Biochemist: How does a minibinder grip a site where greasy and aromatic side chains lie among acids and exposed backbone? Our target is a DUF3515 family protein from Frigoribacterium.

Target: MVPAADANSVECAQVTVHLPDSIGETETRRETDAQATGAWGEPTTVLLRCGATEPGPTDLPCYTIQGVDWIVDSPENDPQSAILTTYGRSPAVEVIFSTTKLTGANVMEDLADAVGYLPTNGRACTSTEDLP

Starting binder: QYKLKLKKISKKEFLRILRMLYILFNSKEIVKIIEKYKRKIKSDSQANELLNEIYFELKRLIEKKAKKDSKYKIKLKLLKQYIKRFLKQ

The predicted pose of the binder on its target:
Amino acid sequence: MVPAADANSVECAQVTVHLPDSIGETETRRETDAQATGAWGEPTTVLLRCGATEPGPTDLPCYTIQGVDWIVDSPENDPQSAILTTYGRSPAVEVIFSTTKLTGANVMEDLADAVGYLPTNGRACTSTEDLP
Amino acid sequence: QYKLKLKKISKKEFLRILRMLYILFNSKEIVKIIEKYKRKIKSDSQANELLNEIYFELKRLIEKKAKKDSKYKIKLKLLKQYIKRFLKQ
Repeated sequence: MVPAADANSVECAQVTVHLPDSIGETETRRETDAQATGAWGEPTTVLLRCGATEPGPTDLPCYTIQGVDWIVDSPENDPQSAILTTYGRSPAVEVIFSTTKLTGANVMEDLADAVGYLPTNGRACTSTEDLP
Repeated sequence: QYKLKLKKISKKEFLRILRMLYILFNSKEIVKIIEKYKRKIKSDSQANELLNEIYFELKRLIEKKAKKDSKYKIKLKLLKQYIKRFLKQ
């Protein structure tokens, strides 16, 4: 796993020390060899790195869980994985997870506490007015 | 009876919506619903009607489950946040 550009930041240290021992109740945290990273599952089903650059304006879906906003990407060349990037926080966290083992809701929910340590930068997902 | 006021979408867009719903919520019951709609969509002209149908079908299922498991309340919020992208202005 390659560390992100701002992996050495104090903010990413706070994220790292608060990462959960498991995601989805089943995927147990493993050791990693790079700063400000996380890995879960054997074989690996979730990879996290802190210090990434927040994506610029995008049409990708944006979701809010427990006060944390995420951009979700579904790469066409890898249908069994999805990419989550925190939105509205600098530095950002990027997560890649297996959609065959986990849901985006599980991953975002279980990571919300740790990534909530990242300072917000004034950007947010758009309005969440109720649908009928 | 109720219908969302949706932008016109294509079959290709509808299939992308199904893929995102799978990514967000791939529980056994929800996957069965997604696969049903994947089989039903044949043409662009059906896409808006089927999007409306799957939204209310998923909403009903998630609301029922949320009575027993509060984690399903988060899933309802995510469903609504995503589908809102396809409403007319």

Structural biologist: It has to cover nonpolar surface without stranding polar groups. All the structures here, and all the changes in binding, come from prediction rather than experiment.

Biochemist: With the starting binder as the template, what does I83M in helix 4 do?

Structural biologist: It performs about the same in silico. Ile83 rests against the target's Leu131, which methionine only grazes. The template keeps isoleucine.

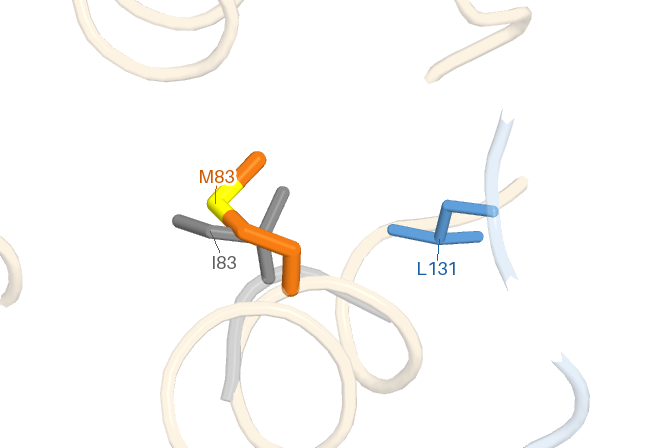
I83M near the target's Leu131, with the old side chain gray, the new one orange and target residues blue. These views use one predicted model apiece and draw its polar contacts as dashes; the discussion ignores those that don't recur across predictions.

Biochemist: And L24I, in helix 1?

Structural biologist: That comes out level too. Both isomers lean on the target's Tyr63, and isoleucine also reaches Gly104. Contacts elsewhere come and go without net benefit, so leucine stays.

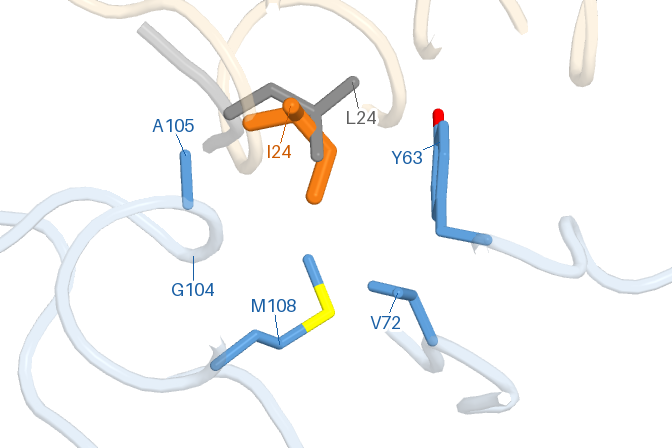
L24I with the target's Tyr63, Gly104 and Ala105.

Biochemist: What about F25M, in the following loop?

Structural biologist: It outperforms the template by a wide margin and replaces it. Direct contacts don't explain this, since both side chains merely brush the target's Thr103. The binder's Leu24 gains a backbone hydrogen bond with the target's Ala105, and its Ile74 meets that alanine too, while its Asn26 and Lys80 lose hydrogen bonds. Perhaps the flexible methionine lets the loop settle differently.

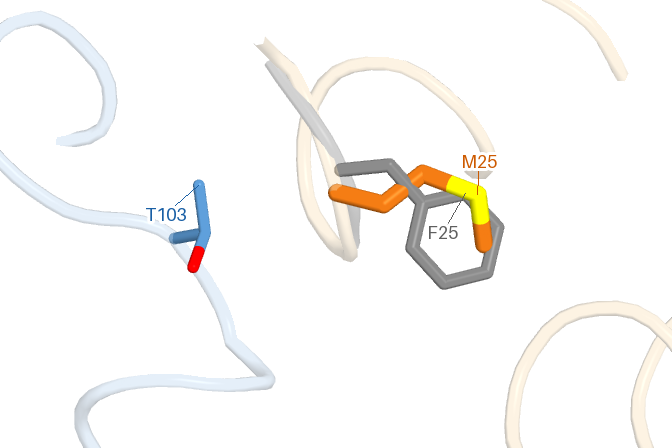
F25M beside the target's Thr103.

Biochemist: How does Q81Y in helix 4 fare?

Structural biologist: It badly underperforms and is dropped. Gln81 lies against the target's Tyr63 and hydrogen-bonds to the backbone of Thr64. The mutant cannot be placed reliably on the target, but a rigid ring plausibly lacks the room and geometry to replace that amide.

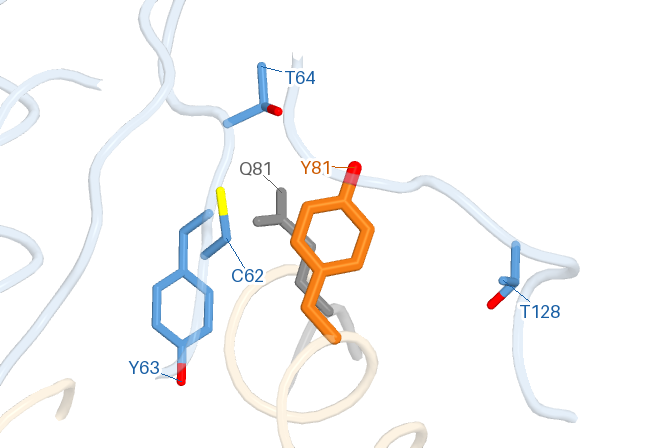
Q81Y with the target's Tyr63 and Thr64.

Biochemist: And next door, Y82E?

Structural biologist: This mutant strongly outperforms in silico and becomes the template. Tyr82 touches the target's Pro61 and Tyr63. Glutamate gives up the proline but hydrogen-bonds to Tyr63, whose hydroxyl is a natural partner for a carboxylate. The binder's Met20 also reaches Tyr63, while its Arg85 loses a hydrogen bond to the backbone of the target's Asp59. The bond to tyrosine likely drives the gain.

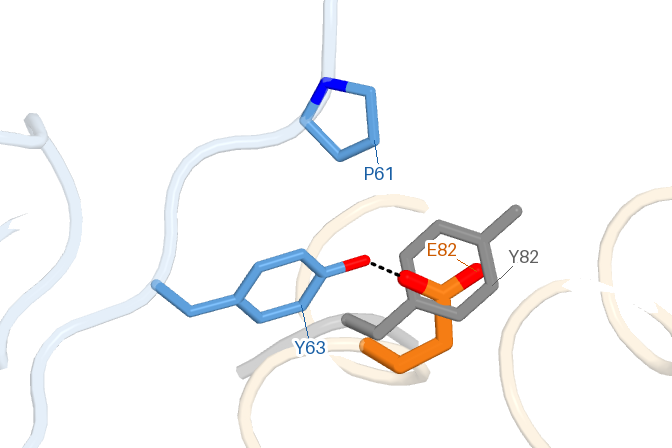
Y82E with the target's Pro61 and Tyr63.

Biochemist: What happens with L24R?

Structural biologist: It underperforms severely, with no dependable binding arrangement predicted. Leu24 covers the target's Tyr63 while its backbone bonds to Gly104 and Ala105. Since isoleucine is tolerated, I infer that this snug nonpolar spot cannot take a long, charged side chain. Leucine remains.

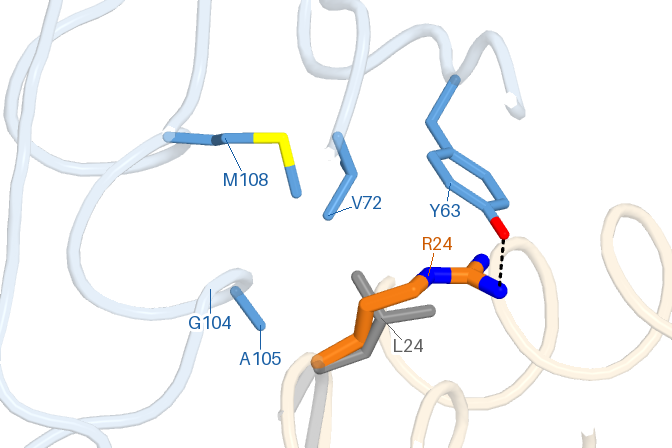
L24R with the target's Tyr63, Gly104 and Ala105.

Biochemist: And L78F, in helix 4?

Structural biologist: It underperforms heavily and is discarded. Leu78 nestles among the target's Tyr63, Ile65 and Ala105. Phenylalanine keeps these and adds Met108, but the binder's Ile74 loses Ala105. The ring may wedge the surfaces apart, so touching more residues need not mean fitting better.

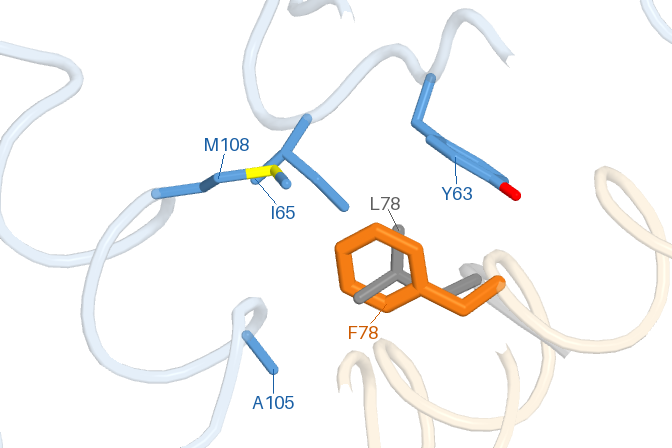
L78F among the target's Tyr63, Ile65, Ala105 and Met108.

Biochemist: Further along that helix, K84S?

Structural biologist: Serine clearly outperforms lysine and joins the template. Lys84 lies along the target's Ser127 and Glu129, bonding to the latter's backbone. Serine instead sits against Thr128 and bonds to its backbone. The binder's Leu4 and Phe56 now meet the target's Pro132, and its Lys77 meets Ile65, though its Arg16 loses a salt bridge to the target's Glu76. A shorter side chain may let the target's tail lie closer.

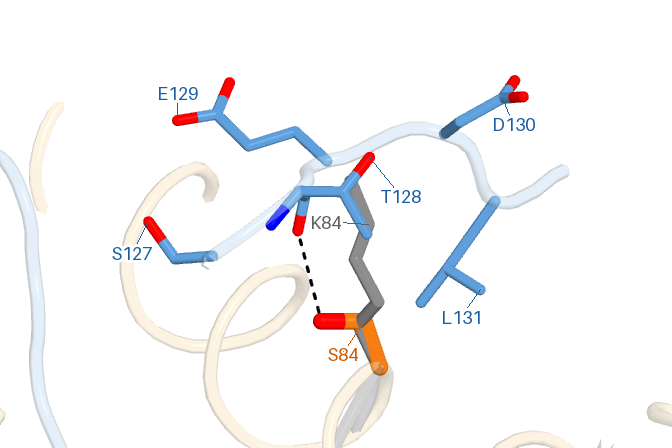
K84S with the target's Ser127, Thr128 and Glu129.

Biochemist: What of L4M, near the binder's N-terminus?

Structural biologist: The prediction hardly moves. Leucine contacts the target's Pro132, whereas methionine just skims Leu131, suggesting that the proline contact is dispensable. The template is unchanged.

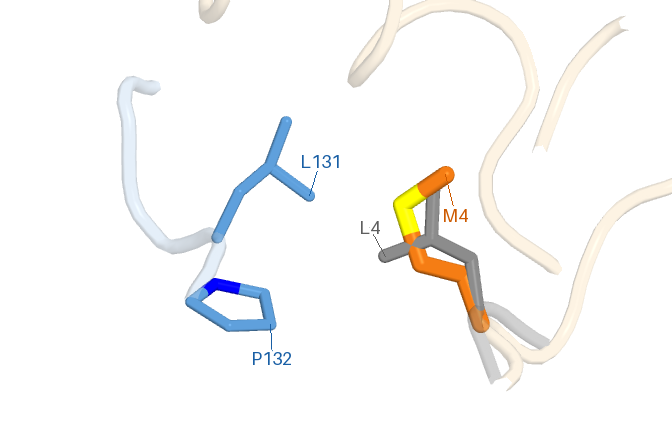
L4M near the target's Leu131 and Pro132.

Biochemist: And R19H, in helix 1?

Structural biologist: It ties with the template, which keeps arginine. Arg19 hydrogen-bonds to the target's Ser74 and the backbone of Pro79, and also lies against that proline. Histidine retains only the Ser74 bond, at no evident cost.

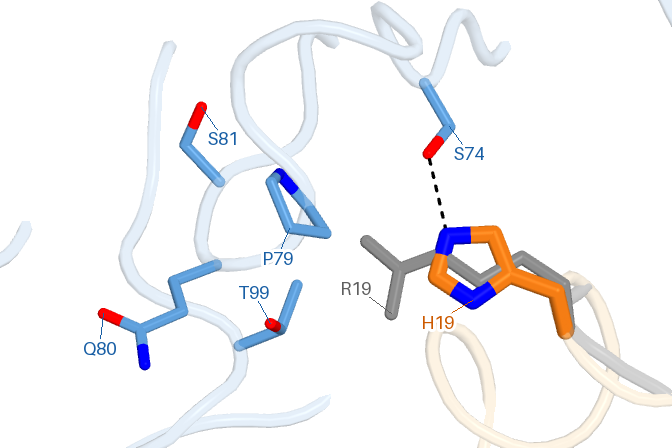
R19H with the target's Ser74 and Pro79.

Biochemist: How about Y2R, in the N-terminal loop?

Structural biologist: There is no real change in silico, so tyrosine stays. Either residue rests on the target's Pro132, which apparently needs no aromatic partner here.

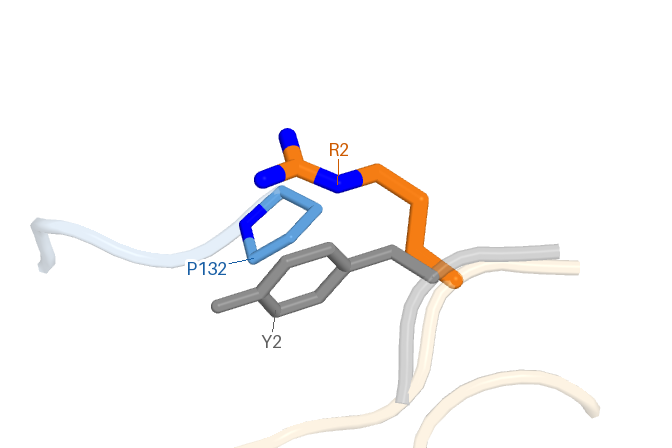
Y2R beside the target's Pro132.

Biochemist: What does M20Y do in helix 1?

Structural biologist: It matches the template and is not adopted. Met20 touches the target's Tyr63 and Val72. Tyrosine trades Tyr63 for Pro61 and Ser74, keeps Val72 and hydrogen-bonds to its backbone. The gains and the loss may cancel.

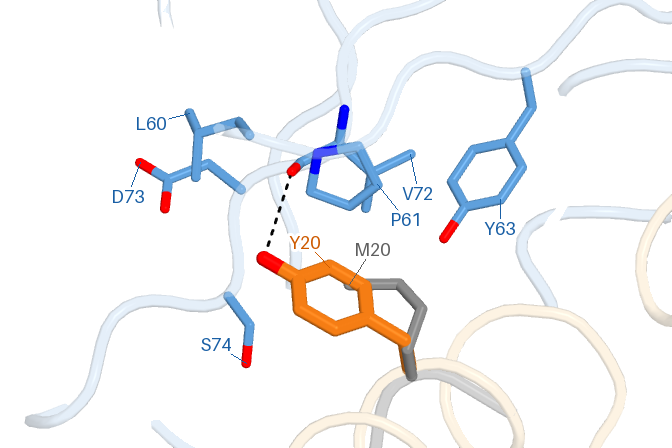
M20Y with the target's Pro61, Tyr63, Val72 and Ser74.

Biochemist: And I74V, in helix 4?

Structural biologist: The two perform alike. Valine is a carbon shorter but still reaches the target's Ile65, Ala105 and Glu109, and the binder's Leu78 picks up Met108. Isoleucine is retained.

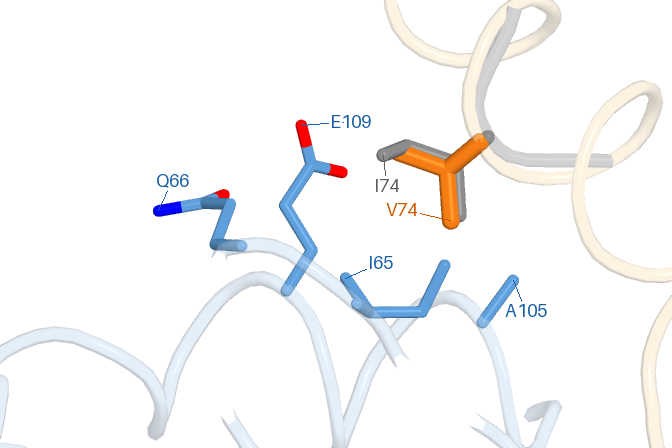
I74V with the target's Ile65, Ala105 and Glu109.

Biochemist: Back in helix 1, Y22Q?

Structural biologist: That is neutral and is not carried forward. Tyr22 leans on the target's Thr99, while glutamine finds no lasting partner, so the ring seems to contribute little.

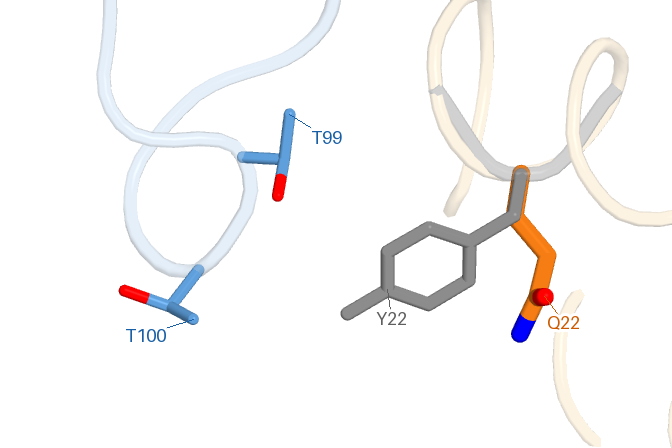
Y22Q near the target's Thr99 and Thr100.

Biochemist: What about R19K?

Structural biologist: It runs even with the template. Lysine keeps the charge and the hydrogen bond to the target's Ser74, but lets go of Pro79. Arginine stays.

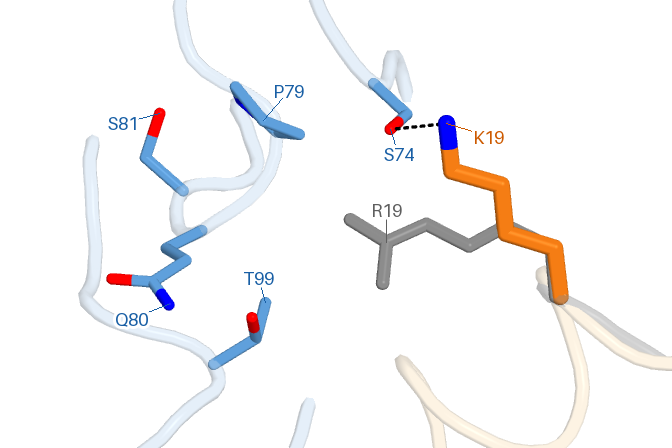
R19K with the target's Ser74 and Pro79.

Biochemist: And R19Q?

Structural biologist: Again the result is essentially unchanged, as is the template. Glutamine loses the target's Pro79 and only glances off Ser74. Taken together, these mutants suggest that neither the charge nor the hydrogen bonds matter much at this position.

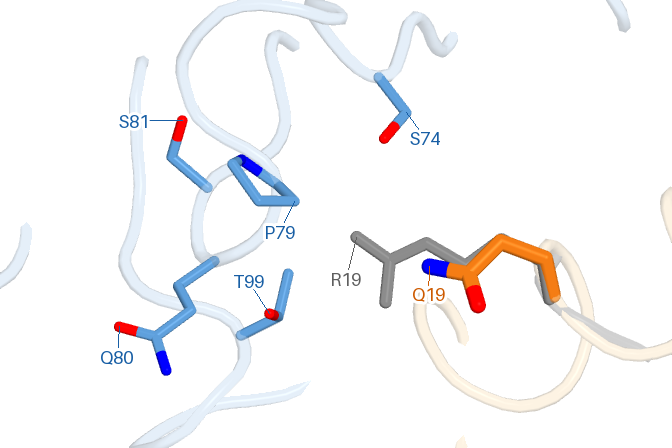
R19Q with the target's Ser74 and Pro79.

Biochemist: How does K77Q in helix 4 compare?

Structural biologist: It is on a par in silico, and lysine is kept. Both side chains lie against the target's Ile65 and Glu129. The salt bridge to Glu129 becomes a neutral hydrogen bond, which seems to serve equally well.

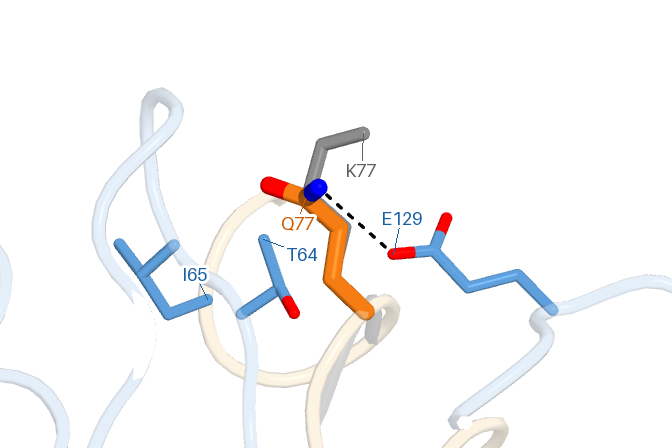
K77Q with the target's Ile65 and Glu129.

Biochemist: And the reversion, E82Y?

Structural biologist: It plainly underperforms, so glutamate remains. Tyrosine regains the target's Pro61 but forfeits the hydrogen bond to Tyr63, and the binder's Met20 loses Tyr63 as well. Gains elsewhere, including the restored bond from the binder's Arg85 to the target's Asp59, do not compensate. This supports the earlier inference about glutamate.

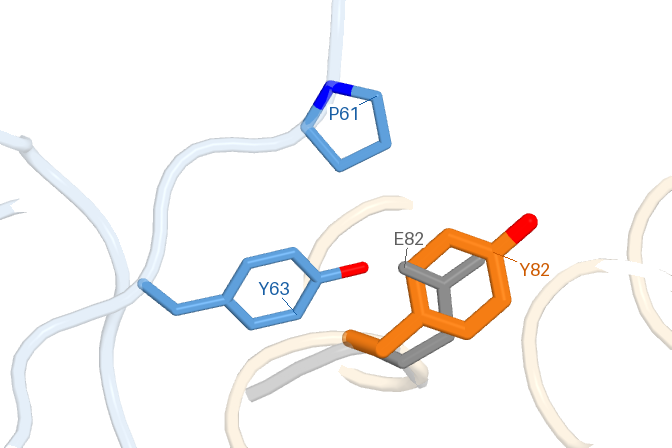
E82Y with the target's Pro61 and Tyr63.

Biochemist: Which design is best overall?

Structural biologist: The one carrying F25M+Y82E+K84S. It far outperforms the starting binder in silico, and its interface is predicted with confidence.

Final binder: QYKLKLKKISKKEFLRILRMLYILMNSKEIVKIIEKYKRKIKSDSQANELLNEIYFELKRLIEKKAKKDSKYKIKLKLLKQEISRFLKQ

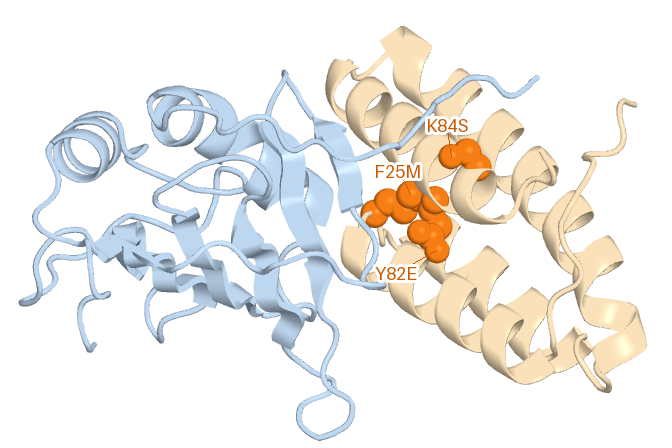
The final complex, with the target pale blue, the binder pale orange and side chains that differ from the start as orange spheres.

Biochemist: So what does this target want from a binder?

Structural biologist: The predictions favor a close fit around the target's Tyr63, Ile65 and Ala105. On the binder, that means leucine or isoleucine at 24, leucine at 78, glutamine at 81 to bond with the backbone of the target's Thr64, and glutamate at 82 to bond with its Tyr63. They also favor methionine over phenylalanine at 25, for unclear reasons, and a small serine at 84 against the target's tail.

Binder positions 2, 4, 19, 20, 22, 74, 77 and 83 tolerate the substitutions tried, but gain nothing from them. What to avoid, in these predictions, is arginine at 24 and aromatic rings at 78, 81 or 82, where fit and well-placed hydrogen bonds appear to count for more than bulk.